Antibody Fv substitutions against a bacterial cytochrome c domain-containing protein

The target was a bacterial cytochrome c domain-containing protein.

Target sequence: MAVGVSQAGKTSVEYGKQLFSDKGLAGSTNDKSCSSCHAQGKGLEKSGKNPKLVAAINQCVTDQLGGEKIDGRSAEIRSLKMYIETLTGPAK

Starting Fv (heavy chain H: and light chain L:, each numbered sequentially): VH: QVQLQESGPGLVAPSQSLSITCTVSGFSLTDKNVNWVRQPPGKGLEWLGMIKYDGDTYYNSALKSRLSISKDNSKSQVFLKMNSLHTDDTARYYCARRLHSFIAYWGQGTTLTVSS VL: DIVLTQSPASLSASVGETVTITCRASGNVNNFLAWYQQKQGKSPQLLVYYTKFLDDGVPSRFSGSGSGTQYSLKINSLQPDDFGSYYCQHKYSYLITFGGGTKLEIK

In silico complex, binder last:
Amino acid sequence: MAVGVSQAGKTSVEYGKQLFSDKGLAGSTNDKSCSSCHAQGKGLEKSGKNPKLVAAINQCVTDQLGGEKIDGRSAEIRSLKMYIETLTGPAK
Amino acid sequence: QVQLQESGPGLVAPSQSLSITCTVSGFSLTDKNVNWVRQPPGKGLEWLGMIKYDGDTYYNSALKSRLSISKDNSKSQVFLKMNSLHTDDTARYYCARRLHSFIAYWGQGTTLTVSS
Amino acid sequence: DIVLTQSPASLSASVGETVTITCRASGNVNNFLAWYQQKQGKSPQLLVYYTKFLDDGVPSRFSGSGSGTQYSLKINSLQPDDFGSYYCQHKYSYLITFGGGTKLEIK
């Protein structure tokens, strides 16, 4: 499996950003996305360093978005994690 | 692997009702949503509706009064029912599964002809 | 309600040519736009999603682009197997909306 800037895979920060704002993420049908509650990364400034980030993402997807659980090894979870990691750091 | 297959009556008279069955494999209906799309001969695609893993249903507003989607999780079957058929309902009917906001898995489709 | 208008409705081109199909939305769809290919007698197949991400197995000669209300699917170096119909698609809330389609015929 390709990692990072993969030619065969879609794992990337850009894919993560798209998923983050997709109100259909994981088949969600309630008019919400990750960005609905976390606009501009609000509330996620420390999340990139959370060792349980994958579990936290899925809890939000199921509980807040009404979506299907996403496989923890998927390109989608890796991309969301990569994007959230870009939101972690000093205030800009 | 993910598969969806439609089966239906083929030919139905106007004003009657349609029932099409989608049989799925490679996933559980308690885990994933199923969508319905149709395509009249030589024309474009029209989304009809969806049933969610939890049983909630959503419909194309133009057809909502005539549509009903239900499922049997234990049989891996989803049912599309449509009342008061018109000749304009002649189409190929697909069941499908989304990848996020898009449709990545399509059945082969089954043709319905509504003819007097 | 978002209306997707595809152009051209029909297009003829030769093997080896590059073609571009456009999809105009009646309102900003924020890059939540997909493209499907439907070969004669077959089910639609997802080609591109989120404007520019290719589905698995789609040749790199396909590319998507656009933003806001204007989106394009470009097919470089047309092959005989590329003829068929192409549809753009957007989702608003739970509703899925398709464009009217573009029929691509190979000369």

All structures and effects on binding were computed, not measured.

Step 1 was H:Lys52Met + H:Tyr58His + H:His100Tyr + L:Ser93Tyr, and versus the starting design, the variant was predicted to bind more weakly. H:Lys52 had hydrogen-bonded to target Thr29, with H:Tyr58 packed against the same residue and L:Ser93 grazing it. H:His100, in CDR-H3, had rested on target Leu19, Leu25 and Glu76 and bonded to the Ala26 backbone. The variant had no reliable pose, so the responsible substitution was unclear.

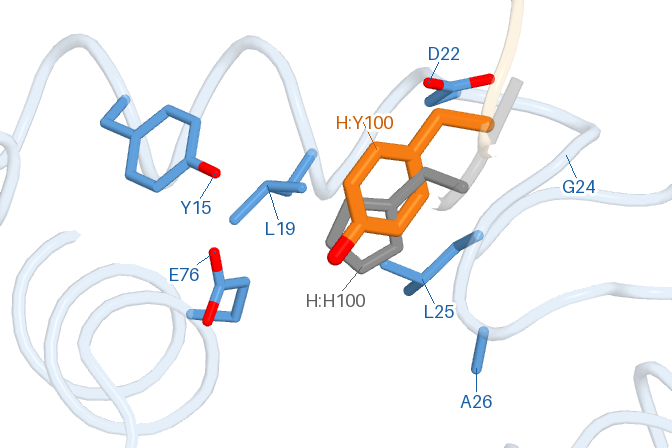
H:His100Tyr near target Leu19, Leu25, Ala26 and Glu76, with the old side chain gray, the new one orange and target residues blue. Here and below, any dashes link polar atoms that lie close in one sampled model; the text goes by what most predictions agree on, which may be fewer bonds.

Upon H:Asn33Ser + H:Tyr58Leu + L:Phe32Tyr + L:Phe53Tyr in step 2, the modelled complex formed about as readily. H:Ser33 gave up a hydrogen bond to the target Gly27 backbone for one to Glu68, and H:Leu58 still covered Thr29. L:Tyr32 added bonds to the backbone of target Gln18, Ser21 and Asp22, while L:Tyr53 kept Tyr15 but left Glu14. The new hydrogen bonds brought no net benefit, and the starting design remained the current lead.

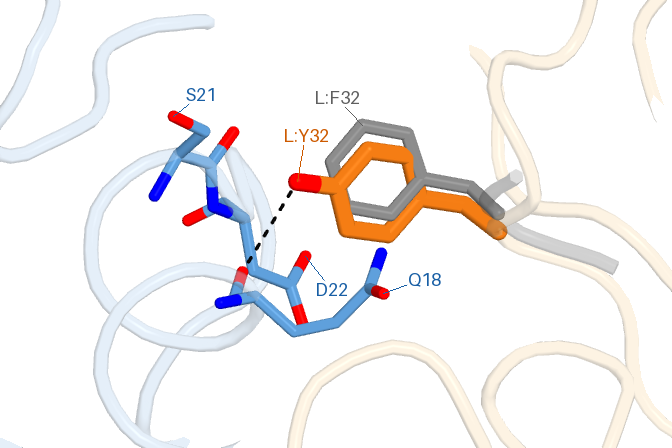
L:Phe32Tyr beside target Gln18, Ser21 and Asp22.

Step 3 brought H:Lys52Phe + L:Phe32Ala, and relative to the current lead, predicted binding deteriorated. Phenylalanine could not supply the lysine's hydrogen bond to target Thr29, and alanine lacked the ring that had covered Ser21 and Asp22. Either loss could have mattered, but no dependable pose emerged.

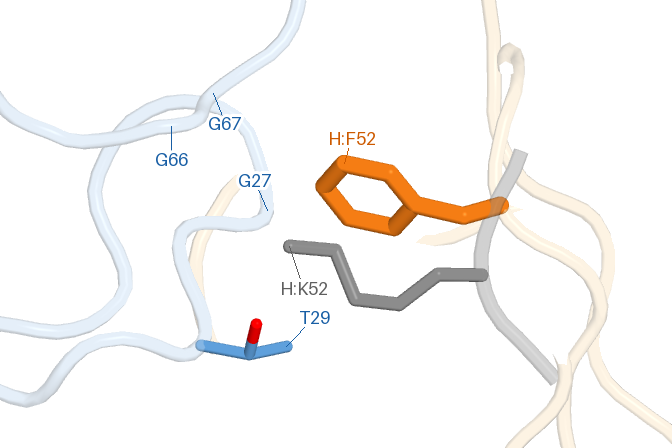
H:Lys52Phe near target Gly27, Thr29, Gly66 and Gly67.

Step 4 was H:His100Asn + L:Tyr49Met, and this variant was predicted to bind far more tightly than the current lead, which it replaced. The smaller H:Asn100 kept the contact with target Leu25 and the bond to the Ala26 backbone but released Leu19 and Glu76. L:Met49, a framework residue, lay against target Lys10 instead of Tyr15. H:Arg98 now reached the target Gly24 backbone and Gly27, and H:Leu99 met Glu76, although H:Lys52 lost its bond to Thr29. A compact residue at H:100 may have let CDR-H3 settle better, but neither substitution was tested alone.

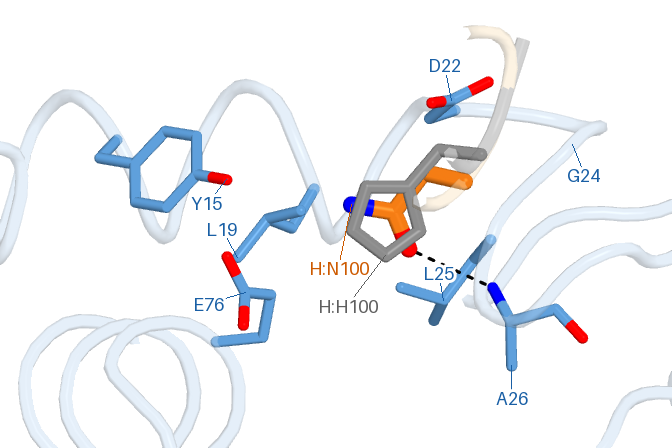
H:His100Asn among target Leu19, Leu25, Ala26 and Glu76.

With H:Lys32Tyr + H:Ser101Thr in step 5, the complex was predicted to form more readily, and both were carried forward. In CDR-H1, H:Tyr32 still leaned on target Glu68 but gave up the lysine's salt bridge to it and its bond to the Lys69 backbone. H:Thr101 packed against target Glu76, whereas serine had bonded to Asp22. The binder shifted, and H:Lys52 regained target Thr29. Since polar contacts were lost at both edited sites, the gain may have come from the new seating.

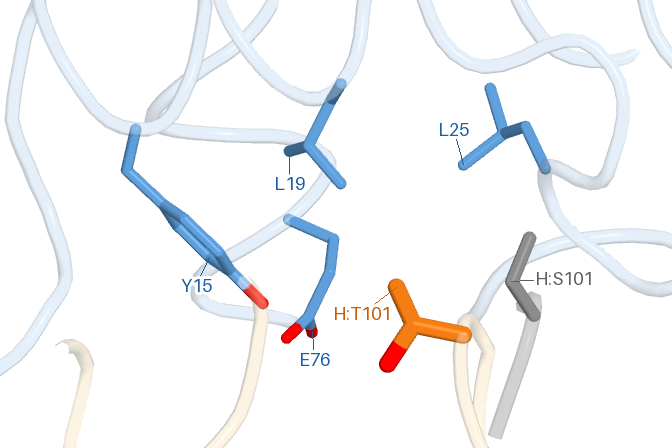
H:Ser101Thr near target Tyr15, Leu19, Leu25 and Glu76, with the old binder laid onto the new pose.

For step 6, H:Leu99Phe + L:Met49Tyr + L:Phe53Tyr + L:Asp55Glu, predicted binding improved, and this became the current lead. H:Leu99 had made no persistent contact in the previous lead, but the broad ring of H:Phe99 lay against target Ala8, Asp71, Arg73 and Ser74. The restored L:Tyr49 covered target Gly9, Tyr15 and Ala75 and bonded to the Lys10 backbone. L:Tyr53 gained a hydrogen bond to target Ser12, while L:Glu55 lost the aspartate's salt bridge to Lys10.

The pose moved again, bringing H:Asp31 and H:Tyr32 against target Lys69. The added aromatic packing plausibly helped, though the credit could not be divided. L:Phe53Tyr had also been part of the neutral step 2, so any benefit from it may have depended on context.

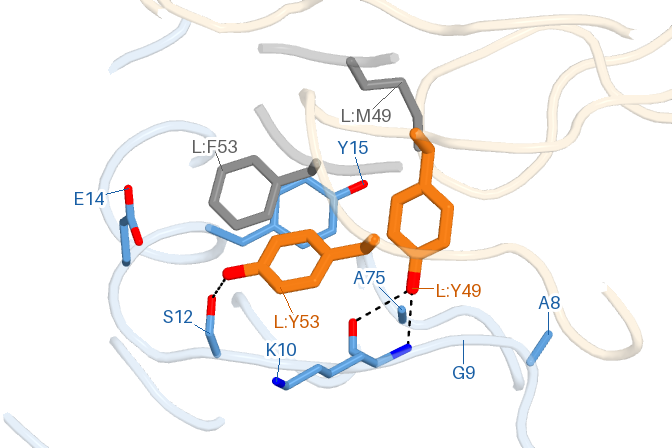
L:Phe53Tyr and L:Met49Tyr near target Gly9, Lys10, Ser12, Tyr15 and Ala75.

Step 7 paired H:Thr101Pro + L:Tyr50Phe, and versus the current lead, computed binding was far weaker. H:Thr101 had been hydrogen-bonding to target Tyr15 and, through its backbone, to Glu76. Proline, with neither a hydroxyl nor a backbone NH, only rested against them, and neighboring H:Asn100 also lost its bond to Tyr15. L:Phe50 kept the tyrosine's packing on target Tyr15 and Gln18, which made proline the likelier cause.

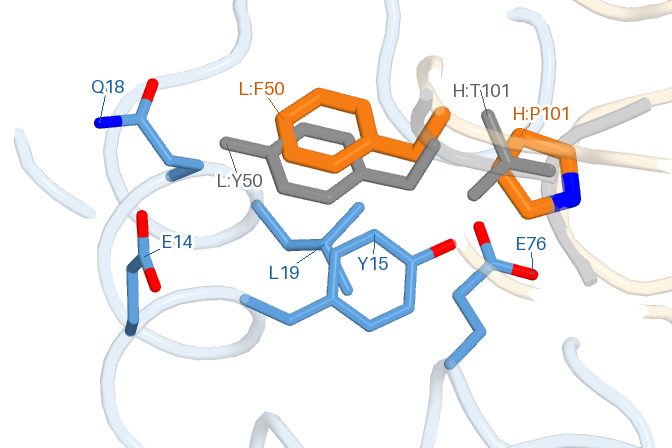
H:Thr101Pro and L:Tyr50Phe beside target Tyr15, Gln18 and Glu76.

Upon H:Tyr53Asn + H:Thr101Arg in step 8, the modelled complex formed far less readily. In CDR-H2, H:Tyr53 had bonded to the target Thr62 backbone and lain across Gly66, Gly67 and Glu68. Glycines leave backbone exposed for a flat ring to cover, which asparagine would do poorly. Arginine may also have been too long for the threonine's site by target Tyr15. No trustworthy pose was available to check either idea.

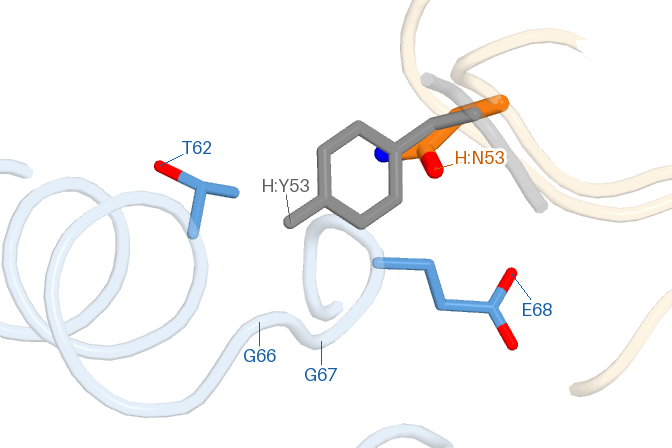
H:Tyr53Asn near target Thr62, Gly66, Gly67 and Glu68.

Step 9 introduced H:Asp56Asn + L:Ser93Gly, and predicted binding stayed about the same, so the current lead was kept. Neither residue at H:56 made lasting contact. L:Gly93 lost the serine's hydrogen bond to the target Ser28 backbone and only brushed Gly24, while L:Tyr53 slipped off Tyr15. The Ser28 bond therefore appeared dispensable.

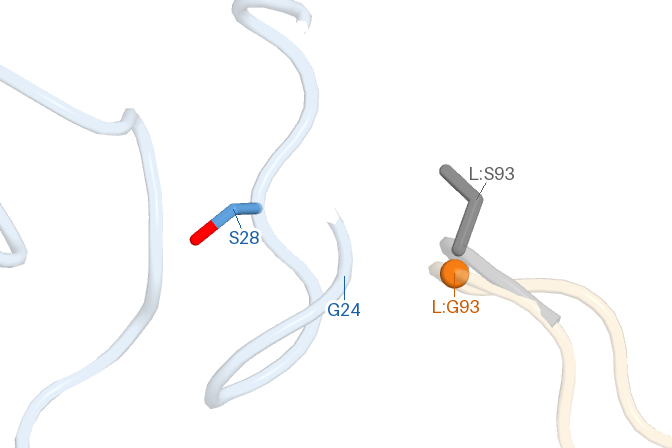
L:Ser93Gly near target Gly24 and Ser28.

Step 10 was H:Tyr32His + H:Arg97Tyr, a variant expected to bind far more weakly than the current lead. H:His32 stayed on target Lys69 and added a bond to its backbone. H:Tyr97, however, scarcely reached target Asp71, with which the arginine had formed a salt bridge. The bonds from H:Asn33 to target Glu68 and from H:Asn100 to Tyr15 also went. Losing the charge pair was the most obvious explanation, though it was not isolated.

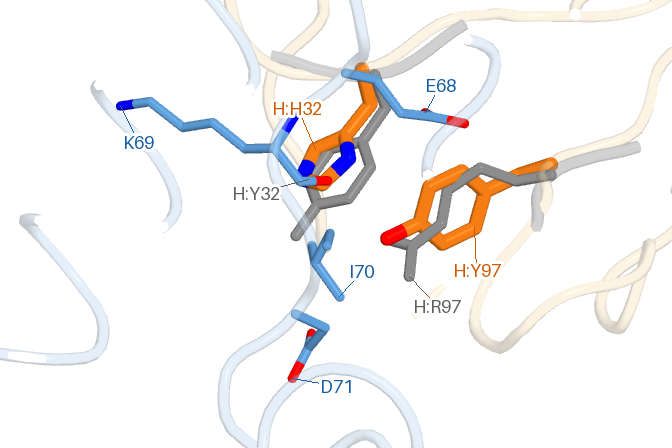
H:Tyr32His and H:Arg97Tyr beside target Glu68, Lys69 and Asp71.

With H:Asn100His + H:Thr101Ser in step 11, the complex was predicted to form less readily. Both restored starting residues. H:Asn100 had bonded to the backbone of target Ala75 and Glu76 and, through its own backbone, to Tyr15, whereas histidine engaged only Glu76. H:Ser101 moved to target Leu25 and Ala26. The binder shifted, and H:Asp31 and H:Tyr32 left target Lys69, suggesting that this CDR-H3 pair helped position CDR-H1 too.

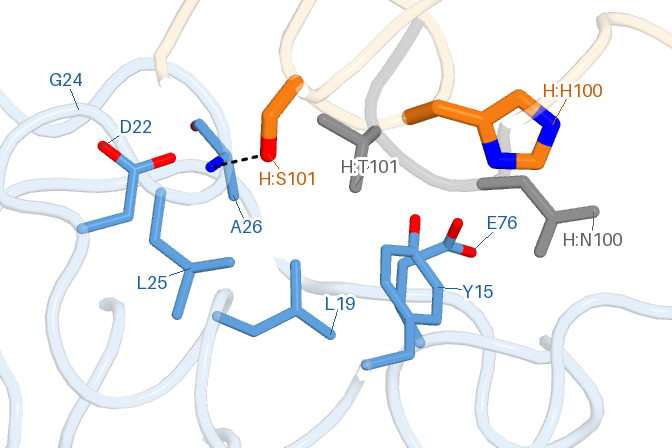
H:Asn100His and H:Thr101Ser among target Tyr15, Leu25, Ala26 and Glu76.

For step 12, H:Tyr32Lys + H:Thr101Ser, predicted binding deteriorated sharply relative to the current lead. H:Lys32 recovered its salt bridge with target Glu68, and H:Ser101 bonded to Asp22 and the Gly24 backbone instead of Tyr15 and Glu76. The pose shifted, costing H:Asp31 its hold on target Lys69 and H:Tyr53 its bond to Thr62. Serine has the same hydroxyl as threonine, so the threonine's methyl branch may have helped hold the loop in place, though serine was never tried alone.

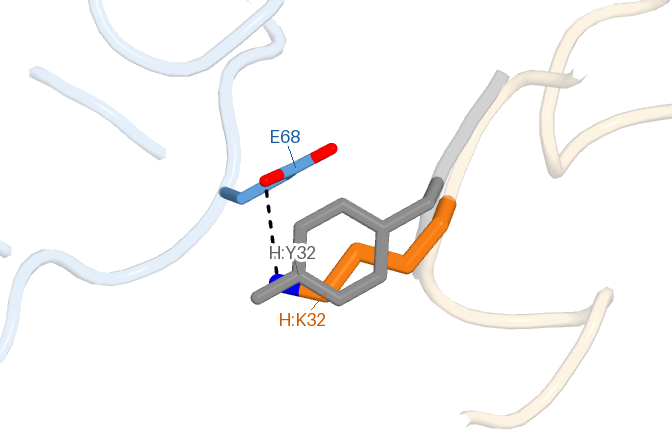
H:Tyr32Lys beside target Glu68, with the old binder laid onto the new pose.

Step 13 combined H:Tyr32Lys + H:Tyr58Pro + H:Thr101Arg + L:Tyr53Phe, and the variant was predicted to bind far more weakly. It removed the rings lying on target Lys69 and Thr29 and the hydroxyls bonded to Tyr15 and Ser12. As with the earlier arginine at H:101, no credible pose was found, but too much had changed to blame that residue.

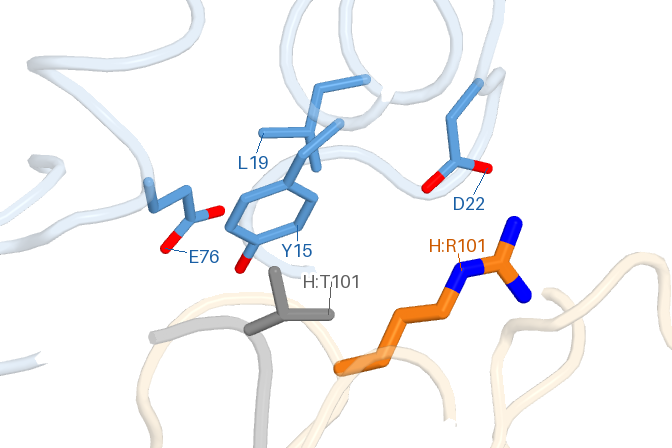
H:Thr101Arg near target Tyr15, Leu19, Asp22 and Glu76, with the variant laid onto the earlier design's pose.

Upon H:Arg97Tyr + H:Arg98Glu in step 14, the computed complex formed far less readily. H:Arg97 had paired with target Asp71, and H:Arg98 with Glu68 and Glu76. The variant could not be placed with confidence, but removing both positive charges and adding a carboxylate would probably have turned attraction to this acidic patch into repulsion.

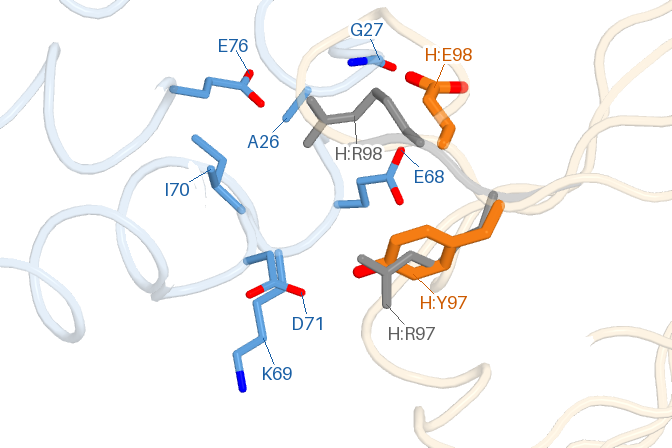
H:Arg98Glu and H:Arg97Tyr near target Glu68, Asp71 and Glu76, with the variant laid onto the earlier design's pose.

Step 15 was H:Thr101Ala + L:Tyr49Phe, and relative to the current lead, predicted binding declined. Each substitution removed a hydroxyl. H:Ala101 kept the backbone bond to target Glu76 but lost the bond to Tyr15. L:Phe49 still covered target Gly9 and Ala75, without the Tyr15 contact or the bond to the Lys10 backbone. H:Asn100 also lost its bonds to target Tyr15 and Glu76. The drop was smaller than with proline in step 7, perhaps because alanine retained its backbone NH.

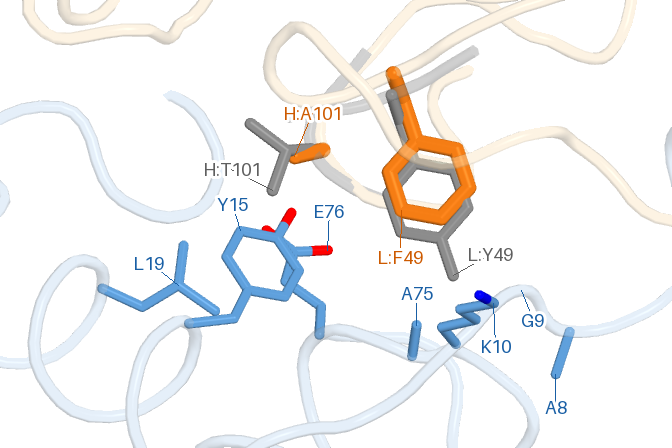
L:Tyr49Phe and H:Thr101Ala near target Gly9, Lys10, Tyr15, Ala75 and Glu76.

Step 16 made H:Asn33Tyr + H:Asn100Tyr + L:Asp56Ser + L:Ser93Tyr, and versus the current lead, modelled binding was far weaker. H:Asn33 had bonded to target Glu68, H:Asn100 had fitted against Ala75, L:Asp56 had touched Ala8, and L:Ser93 had bonded to Ser28. Bulky rings in place of small polar residues may have crowded the interface, but the lack of a reliable pose left that uncertain.

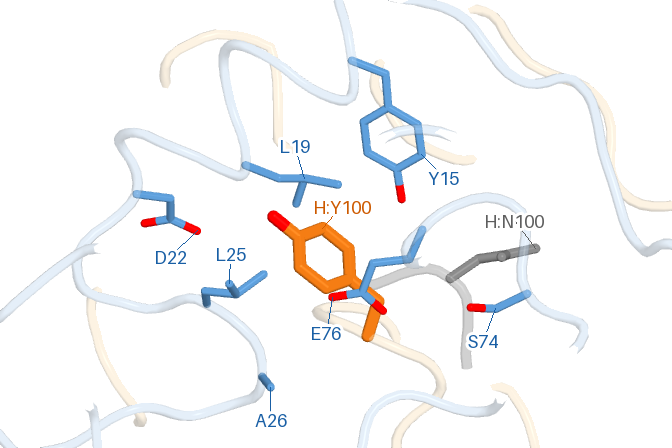
H:Asn100Tyr near target Tyr15, Ser74 and Glu76, with the variant laid onto the earlier design's pose.

With H:Tyr32Lys + L:Lys52Tyr in step 17, the complex was expected to form less readily. H:Lys32 traded packing on target Lys69 for a bond to its backbone and salt bridges with Glu68 and Asp71. L:Tyr52 lost the lysine's salt bridge with target Glu14 and found no replacement. H:Asn33 also lost a bond to target Glu68, and H:Asn100 its bonds to Tyr15 and Glu76. The new charge pairs apparently did not make up for these losses.

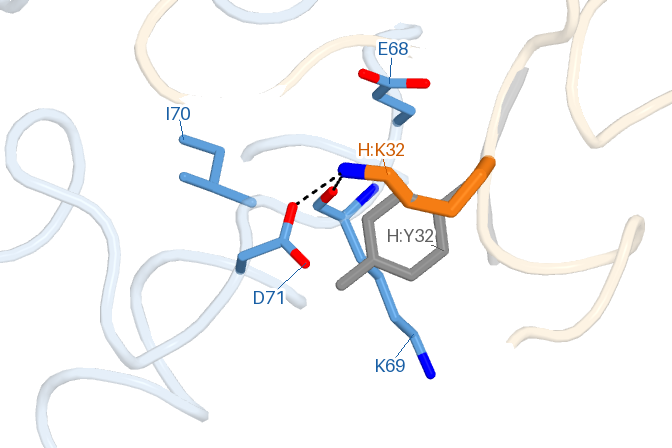
H:Tyr32Lys beside target Glu68, Lys69 and Asp71.

For step 18, H:Asn33Glu + L:Tyr50Asn, predicted binding deteriorated greatly. The first placed a negative charge where asparagine had bonded to target Glu68, and the second removed the ring covering Tyr15 and Gln18. Repulsion and lost packing were both plausible, with no dependable pose to distinguish them.

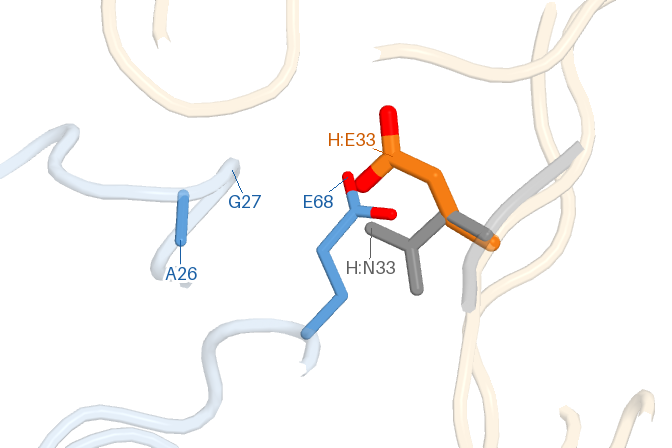
H:Asn33Glu near target Ala26, Gly27 and Glu68, with the variant laid onto the earlier design's pose.

The best design overall came from step 6. It differed from the start by H:Lys32Tyr + H:Leu99Phe + H:His100Asn + H:Ser101Thr + L:Phe53Tyr + L:Asp55Glu and was predicted to bind far better, although its modelled interface was only moderately confident.

Final sequence: VH: QVQLQESGPGLVAPSQSLSITCTVSGFSLTDYNVNWVRQPPGKGLEWLGMIKYDGDTYYNSALKSRLSISKDNSKSQVFLKMNSLHTDDTARYYCARRFNTFIAYWGQGTTLTVSS VL: DIVLTQSPASLSASVGETVTITCRASGNVNNFLAWYQQKQGKSPQLLVYYTKYLEDGVPSRFSGSGSGTQYSLKINSLQPDDFGSYYCQHKYSYLITFGGGTKLEIK

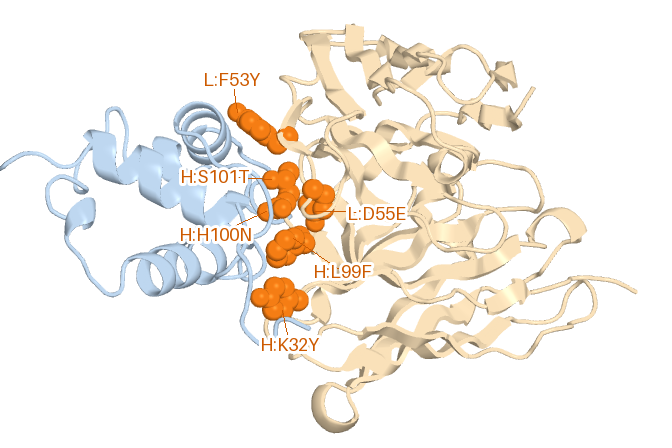
The whole final complex, with the target pale blue, the binder pale orange and side chains that differ from the start as orange spheres.

Allowing that substitutions were always tested in groups, the predictions favored an interface centered on CDR-H3. They called for positive charges at H:97 and H:98 facing target Asp71, Glu68 and Glu76, and a phenylalanine at H:99 against Ala8, Arg73 and Ser74. Compact polar residues, H:Asn100 and H:Thr101, suited the site by target Tyr15 and Glu76.

Around that core, the predictions favored tyrosines at L:49, L:50 and L:53 about target Tyr15, at H:53 over Gly66 and Gly67, and at H:32 against Lys69. The best design also kept a small, neutral hydrogen-bonding residue at H:33 for target Glu68 and a lysine at L:52 for Glu14. H:56 and L:93 tolerated modest changes.

The predictions disfavored variants with acidic residues facing target Glu68, large side chains at H:33, H:100 or H:101, proline at H:101, or a return to lysine at H:32. Extra hydrogen bonds or salt bridges did not by themselves signal better predicted binding, particularly when CDR-H3 lost its hold on target Tyr15.